Side-chain substitutions in a nanobody directed at bifunctional AAC/APH

The target was the bacterial enzyme bifunctional AAC/APH.

Target sequence: MNIVENEICIRTLIDDDFPLMLKWLTDERVLEFYGGRDKKYTLESLKKHYTEPWEDEVFRVIIEYNNVPIGYGQIYKMYDELYTDYHYPKTDEIVYGMDQFIGEPNYWSKGIGTRYIKLIFEFLKKERNANAVILDPHKNNPRAIRAYQKSGFRIIEDLPEHELHEGKKEDCYLMEYRYDDETIMGRIIEINARSEKIFNKLKDEK

Starting nanobody, numbered sequentially along the chain: EVQLVESGGGVVQPGGSLRLSCVASRIDYDLYTVAWYRQTPGNQRDWLATISRSGYTNYADSVKGRFTVSRDNAKNTVYLQMNSLRPEDTALYYCRDAKQNYWGQGTLVTVSS

Folding the sequences together gives this model.
Amino acid sequence: MNIVENEICIRTLIDDDFPLMLKWLTDERVLEFYGGRDKKYTLESLKKHYTEPWEDEVFRVIIEYNNVPIGYGQIYKMYDELYTDYHYPKTDEIVYGMDQFIGEPNYWSKGIGTRYIKLIFEFLKKERNANAVILDPHKNNPRAIRAYQKSGFRIIEDLPEHELHEGKKEDCYLMEYRYDDETIMGRIIEINARSEKIFNKLKDEK
Amino acid sequence: EVQLVESGGGVVQPGGSLRLSCVASRIDYDLYTVAWYRQTPGNQRDWLATISRSGYTNYADSVKGRFTVSRDNAKNTVYLQMNSLRPEDTALYYCRDAKQNYWGQGTLVTVSS
């Protein structure tokens, strides 16, 4: 992958990136929200984890801003077990999941995450004809949830005890972005009762 | 580290039933999303069924209606109930914790007349 738009570059992770990945994934400010502050990565264990074979297509990428590596993302094609893990109905649609972080705290809260996500949406539509993208933020991470809503994601399901984080079973939301939804009414059938409030707010306009 | 352990395999006649069990090798590891696979010699593992921690399930078309995946979180155990068994169900059956990518060693199921 090699996507360039203005200050942002999204490129495939390479072996030379792992020392910087280690810096990010041993920073407690990052680990609080990604992976957990109880993680004890070494360069070797990190390389093993982030080069492990995936069950289907995965893009492991570095996010750059003004040619400076600042973050990591992974985008993965949904496969049998992940559909079940996310409580997501398995259909013939093409669905991708994503997970990302900005590893340099000075670059947080500058809209870079939202711009990254929108570029990935364009890539997945153009190159993979994706129908939807999903992700699973912790309920107790309102900054991430707000950023995902700004990017066009909607909460569609609860995922109770979805992830072990710092010794605790964390509750998550399932959030969904759908391509080519020309009408909000056409999506009501697919949205559980919890998403109805967001739908009604969008219809009320401004 | 953590391995999964399957049990309940054996020899059964066509039309018979078996119940497989899946547990973790360590008592301090709670099973998350667990999938069942099967494999014949020289072939890839075939996905069969998956159950989430909260009980949401999906099945492959080839086993839908005949196999049922279930769990008992108090016992930290996942089950695969296999009914109406056919000779083509003969395989090595594996469970996998898909969240942490832990596998079992498999349990053999043989369906022969």

All structures and binding effects described here were predicted by computation, and none was measured.

Step 1. The nanobody substitution p.Asn58Ile replaced a CDR2 asparagine that hydrogen-bonded to target Thr84. It was predicted to weaken binding greatly, so the starting design remained the reference for comparison. The variant could not be placed reliably on the target. Either the loss of the polar group or the arrival of a branched side chain may have been responsible.

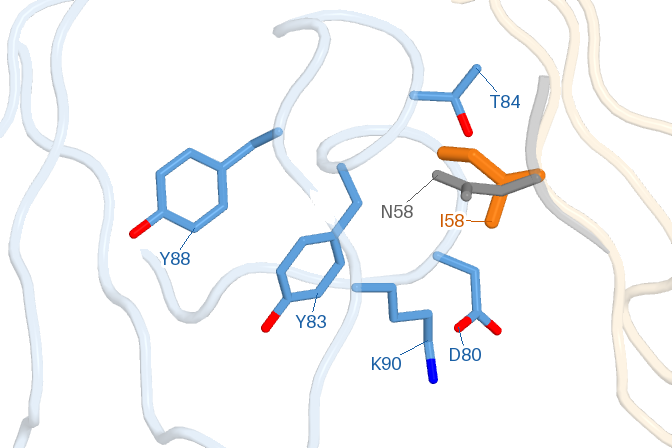
The p.Asn58Ile variant overlaid on the earlier pose, with the old side chain gray, the new one orange and target residues, including Tyr83 and Thr84, blue. Here and below, any dashes link polar atoms that lie close in one sampled model; the text counts only contacts that most of the models share.

Step 2. In CDR3, p.Lys99Ser shortened a lysine that formed a salt bridge with target Asp85 and hydrogen bonds with target His162. Binding was predicted to be severely impaired, and the lysine was kept. No dependable binding arrangement emerged, probably because serine had neither the charge nor the reach to link these two parts of the target.

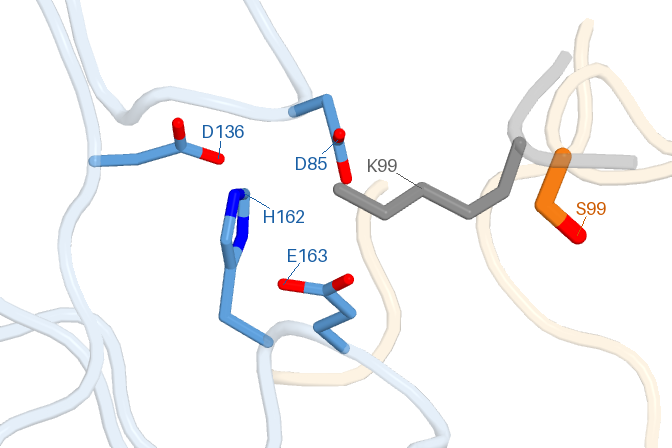
The p.Lys99Ser site with target Asp85, His162 and Glu163.

Step 3. With p.Asn58Gly, the side chain that hydrogen-bonded to target Thr84 was removed altogether. This was predicted to strengthen binding greatly, and the variant became the reference. Gly58 only grazed Thr84, and neighbouring nanobody residues lost packing against target Glu81 and Thr84, so contacts did not explain the gain. Set beside the isoleucine result, it suggested that small size or backbone freedom mattered more than the hydrogen bond.

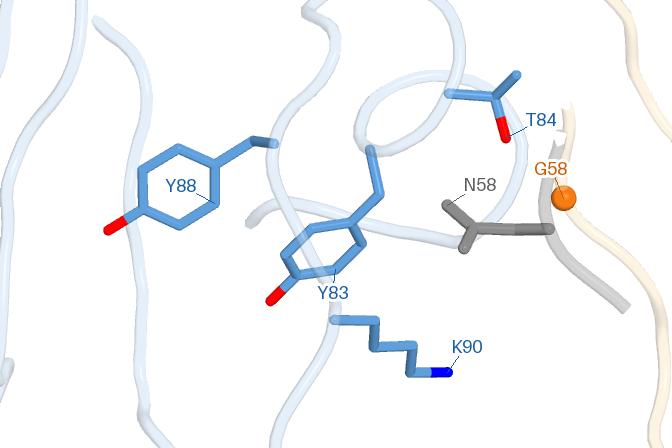
The p.Asn58Gly site with target Tyr83, Thr84 and Tyr88.

Step 4. The pair p.Tyr32Leu/p.Gln100Glu altered a CDR1 tyrosine lying against target His162, Glu163 and Leu164, and a CDR3 glutamine that brushed Leu164. It was predicted to improve binding, and both substitutions were carried forward. Leu32 now rested against target Lys169, where nanobody Asp30 lost its packing, while Glu100 remained peripheral. Leucine may have suited the hydrocarbon stem of the lysine, but this step could not separate the two substitutions.

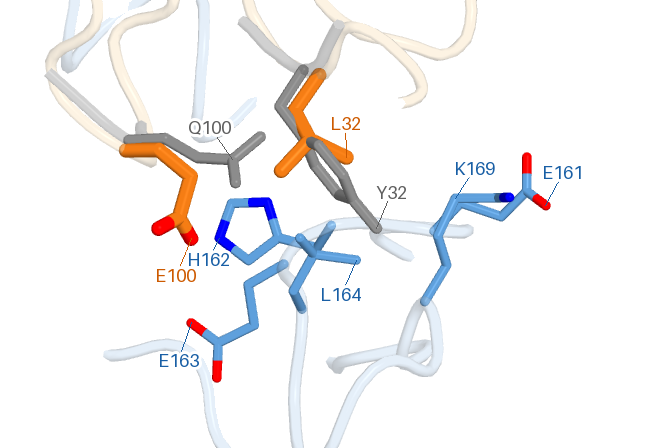
The p.Tyr32Leu/p.Gln100Glu sites with target His162, Glu163, Leu164 and Lys169.

Step 5. In CDR2, p.Arg53Tyr replaced an arginine that formed a salt bridge with target Glu161 but also lay against the like-charged target Lys169. The change was predicted to weaken binding and was dropped. Tyrosine still contacted both residues, so losing the salt bridge probably cost more than relief from repulsion returned.

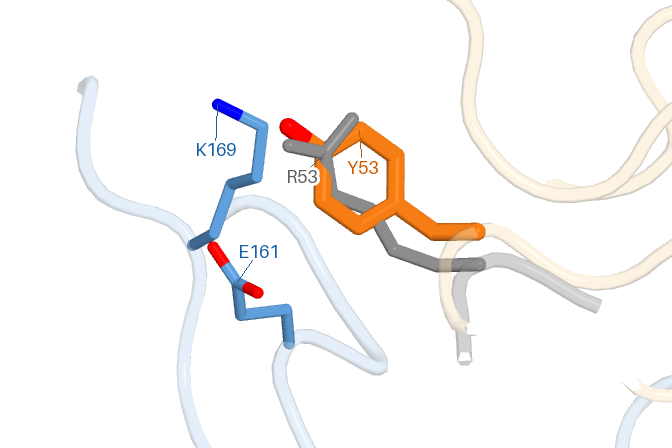
The p.Arg53Tyr site with target Glu161 and Lys169.

Step 6. Two CDR3 residues changed in p.Ala98Ser/p.Asn101Val: the alanine had sat against target Glu81, and the asparagine had just reached target Glu52. Together they were predicted to impair binding markedly, leaving the reference unchanged. Ser98 only skimmed target Asp85, Val101 stayed marginal, and nanobody Lys99 lost packing against target Asp85 and Glu163. A loosened CDR3 was a plausible cause, though neither substitution could be blamed alone.

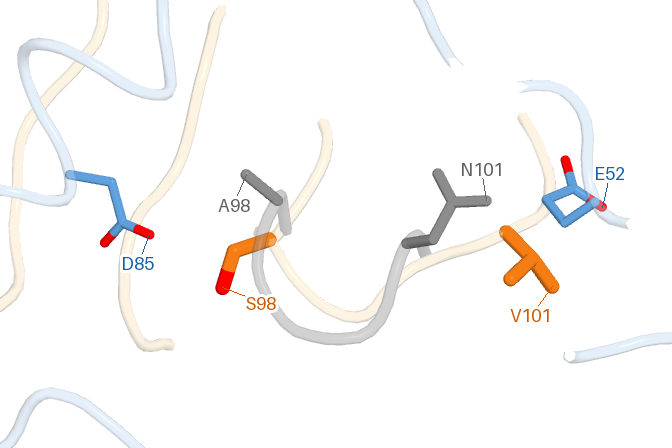
The p.Ala98Ser/p.Asn101Val sites with target Glu52 and Asp85, the earlier nanobody overlaid on the new pose.

Step 7. The combination p.Arg53Tyr/p.Gly58Asn replaced the arginine paired with target Glu161 and the glycine at the edge of target Thr84. It was predicted to weaken binding greatly and was not retained. Tyr53 again lacked the salt bridge, and Asn58 lightly touched target Tyr83 and Thr84 without regaining its hydrogen bond. The loss exceeded that from p.Arg53Tyr alone, consistent with a preference for glycine at position 58.

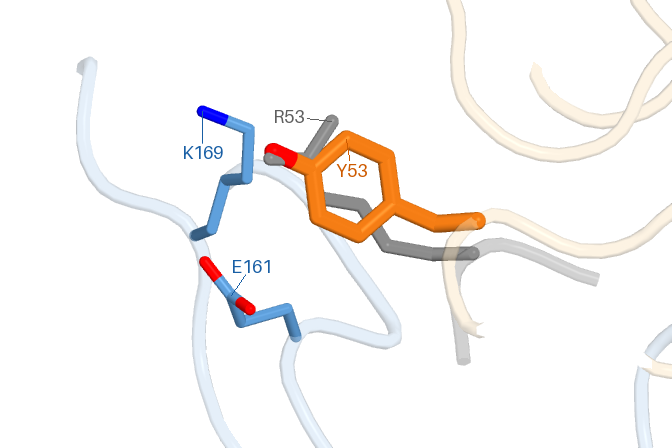
The p.Arg53Tyr member of the pair with target Glu161 and Lys169.

Step 8. In CDR1, p.Tyr29Val replaced a tyrosine in only glancing contact with target Leu164. Binding was predicted to be strongly impaired, and the tyrosine stayed. Valine made no persistent target contact, and the nanobody shifted, losing the hydrogen bond from its Ser52 to target His87 and the packing of its Leu32 against target Lys169, although other contacts formed. Tyr29 may therefore have helped to hold the loop in position.

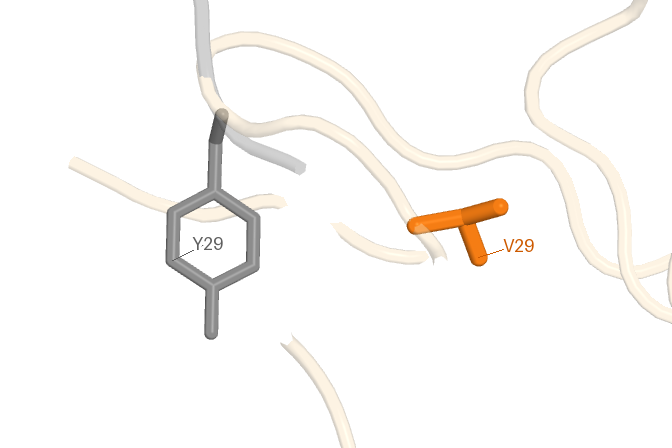
The p.Tyr29Val site, with the earlier nanobody overlaid on the new pose and no target residue near enough to draw.

Step 9. The CDR2 pair p.Thr50Arg/p.Ser52Ala changed a threonine resting on target Thr84 and a serine hydrogen-bonded to target His87. It was predicted to weaken binding severely and was discarded. No reliable complex was obtained. Crowding by arginine and loss of the serine hydroxyl were both possible causes.

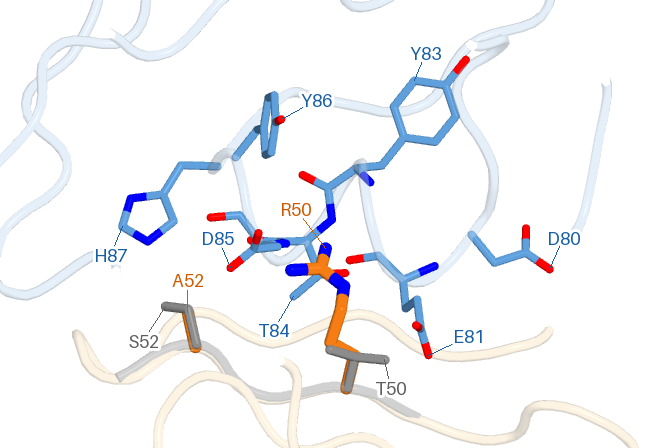
The p.Thr50Arg/p.Ser52Ala variant overlaid on the earlier pose, with target Glu81, Thr84 and His87.

Step 10. In CDR3, p.Ala98Ile enlarged the alanine that lay against target Glu81. This was predicted to improve binding greatly, giving a new reference. Ile98 contacted both Glu81 and Asp85, about a turn apart on the target helix. Nanobody Tyr37 replaced Ala35 in packing against Glu81, and nanobody Arg96 switched its salt bridge from Glu81 to target Glu55. Isoleucine probably filled space beside the nonpolar portions of the acidic side chains.

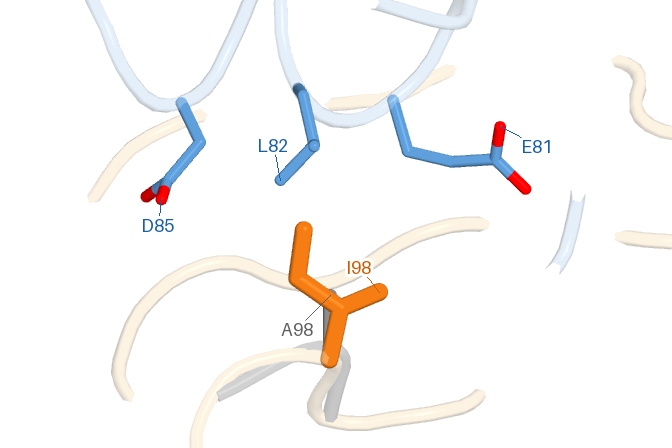
The p.Ala98Ile site with target Glu81, Leu82 and Asp85.

Step 11. The substitution p.Gly58Pro replaced the CDR2 glycine that grazed target Thr84. It was predicted to impair binding greatly, so glycine was retained. The variant had no trustworthy placement. Because proline adds bulk and restricts the backbone, the result fitted the inference that this position needed space or flexibility.

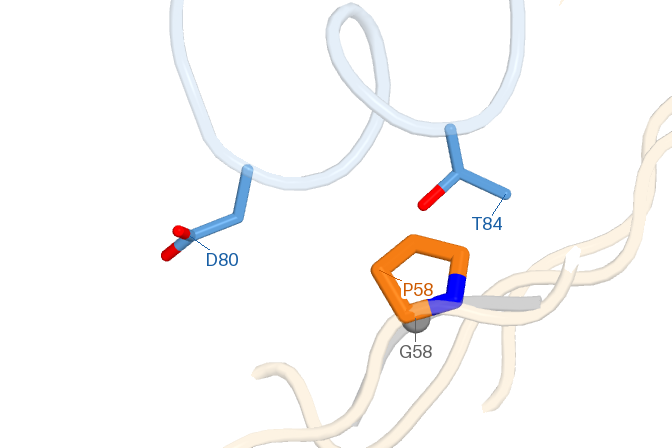
The p.Gly58Pro variant overlaid on the earlier pose, with target Asp80 and Thr84.

Step 12. With p.Tyr29Phe, the hydroxyl was removed from the CDR1 tyrosine, which by now lay firmly against target Leu164. Binding was predicted to weaken sharply, and the reference stood. The complex could not be modelled with confidence. The hydroxyl had shown no hydrogen bond to the target, so contacts left the loss unexplained, although a role in shaping the loop would also fit the valine result.

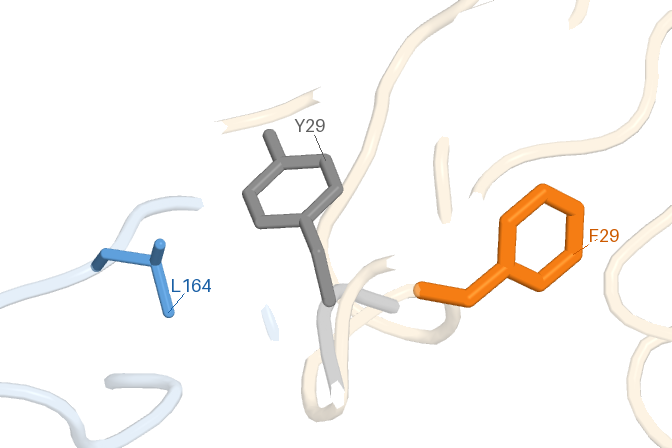
The p.Tyr29Phe variant overlaid on the earlier pose, with target Leu164.

Step 13. In CDR2, p.Tyr56Phe removed the hydroxyl from a ring lying against target Thr84 and His87. Binding was predicted to be essentially unchanged, and the reference kept tyrosine. Phenylalanine preserved both contacts, suggesting that the ring did the useful work here.

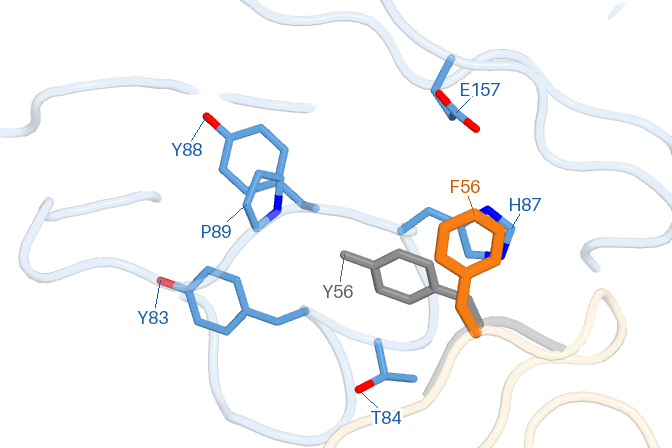
The p.Tyr56Phe site with target Thr84, His87 and Tyr88.

Step 14. The pair p.Ala35Arg/p.Ser52Ile enlarged a CDR1 alanine in light contact with target Glu81 and the CDR2 serine bonded to target His87. It was predicted to impair binding severely and was set aside. No credible pose was found. As in step 9, a bulky arginine arrived while the Ser52 hydroxyl was lost, and either could have caused the decline.

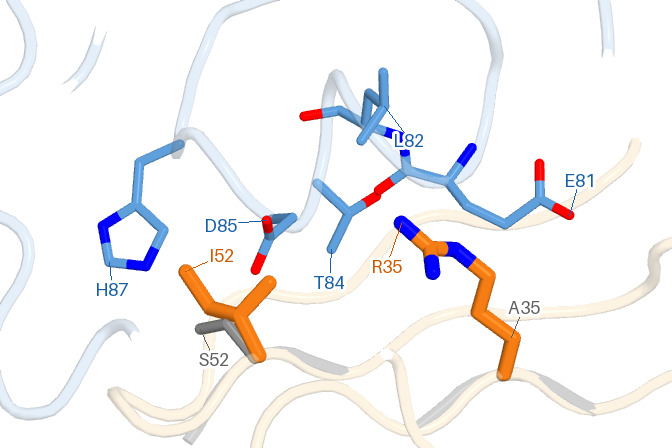
The p.Ala35Arg/p.Ser52Ile variant overlaid on the earlier pose, with target Glu81, Asp85 and His87.

Step 15. The reversion p.Leu32Tyr replaced the CDR1 leucine, which now contacted target Leu164 and Lys169. It was predicted to weaken binding, and leucine was kept. Tyrosine again lay against target His162, Glu163 and Leu164, but nanobody Tyr29 and Glu100 lost their packing against Leu164. This single change supported a contribution from leucine in step 4, perhaps because its size let its neighbours settle against the target.

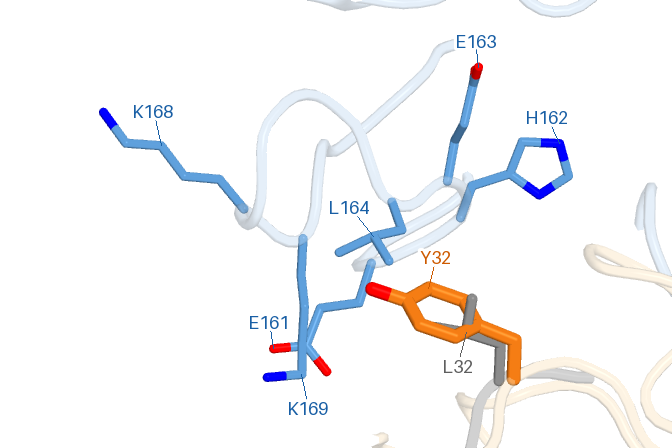
The p.Leu32Tyr site with target His162, Glu163, Leu164 and Lys169.

Step 16. With p.Leu32Gly, the side chain spanning target Leu164 and Lys169 was removed. This was predicted to impair binding and was not adopted. Glycine had no lasting target contact, while nanobody Tyr29 lost packing against Leu164 and nanobody Lys99 against target His162. Together with the tyrosine result, this pointed to a preference for a medium-sized nonpolar side chain.

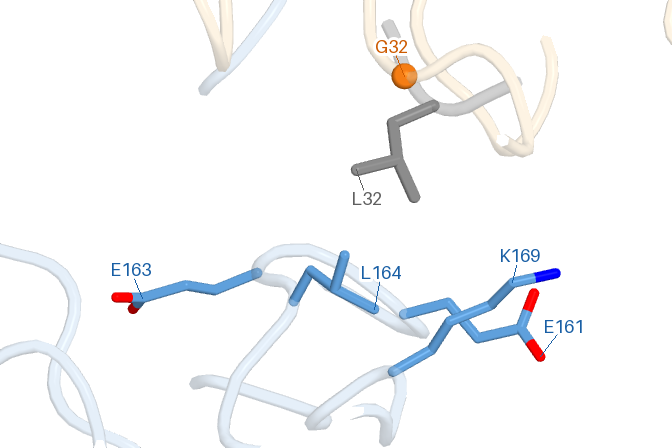
The p.Leu32Gly site with target Leu164 and Lys169.

Step 17. In CDR2, p.Thr50Asn replaced the threonine resting on target Thr84. It was predicted to weaken binding, and threonine remained. Asn50 contacted target Glu81 and Thr84 and hydrogen-bonded to the Glu81 backbone, so contacts did not account for the loss. The cost of burying a polar amide may have outweighed the new bond.

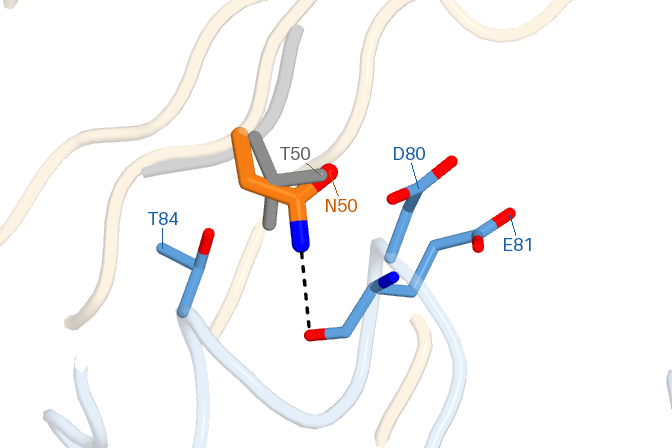
The p.Thr50Asn site with target Asp80, Glu81 and Thr84.

The best design was the reference established in step 10, carrying p.Tyr32Leu/p.Asn58Gly/p.Ala98Ile/p.Gln100Glu. It was predicted to bind far more strongly than the starting nanobody, and its interface was modelled with confidence.

Final sequence: EVQLVESGGGVVQPGGSLRLSCVASRIDYDLLTVAWYRQTPGNQRDWLATISRSGYTGYADSVKGRFTVSRDNAKNTVYLQMNSLRPEDTALYYCRDIKENYWGQGTLVTVSS

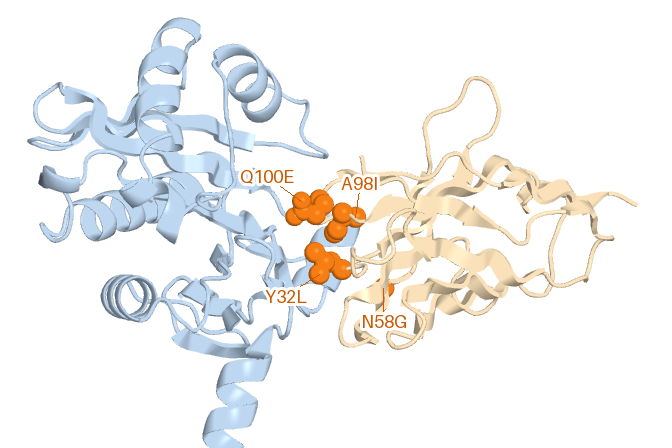
The whole final complex, with the target pale blue, the nanobody pale orange and the side chains that differ from the start as orange spheres.

Against the acidic target helix, the predictions favored a bulky nonpolar residue, isoleucine, at nanobody position 98, beside a long, positive Lys99 linking target Asp85 to His162. Nanobody Thr33, Tyr37 and Trp47 also engaged this helix, and Arg96 paired with target Glu55, but none of these was varied. Near target Thr84 and His87, the favored nanobody had threonine at 50, glycine at 58 and either tested aromatic ring at 56. Facing target Glu161, Leu164 and Lys169, it had a positive Arg53, a medium-sized aliphatic Leu32 and a Tyr29 complete with its hydroxyl. The contribution of nanobody Glu100 was never isolated.

The predictions disfavored trading nanobody Arg53 or Lys99 for the neutral residues tried, enlarging Gly58, and replacing Tyr29, Leu32 or Thr50. They also disfavored losing Ser52 while adding arginine at 35 or 50, and combining Ser98 with Val101, although these were tested only as pairs. Overall, they favored well-fitted side chains and preserved salt bridges over the mere addition of hydrogen bonds.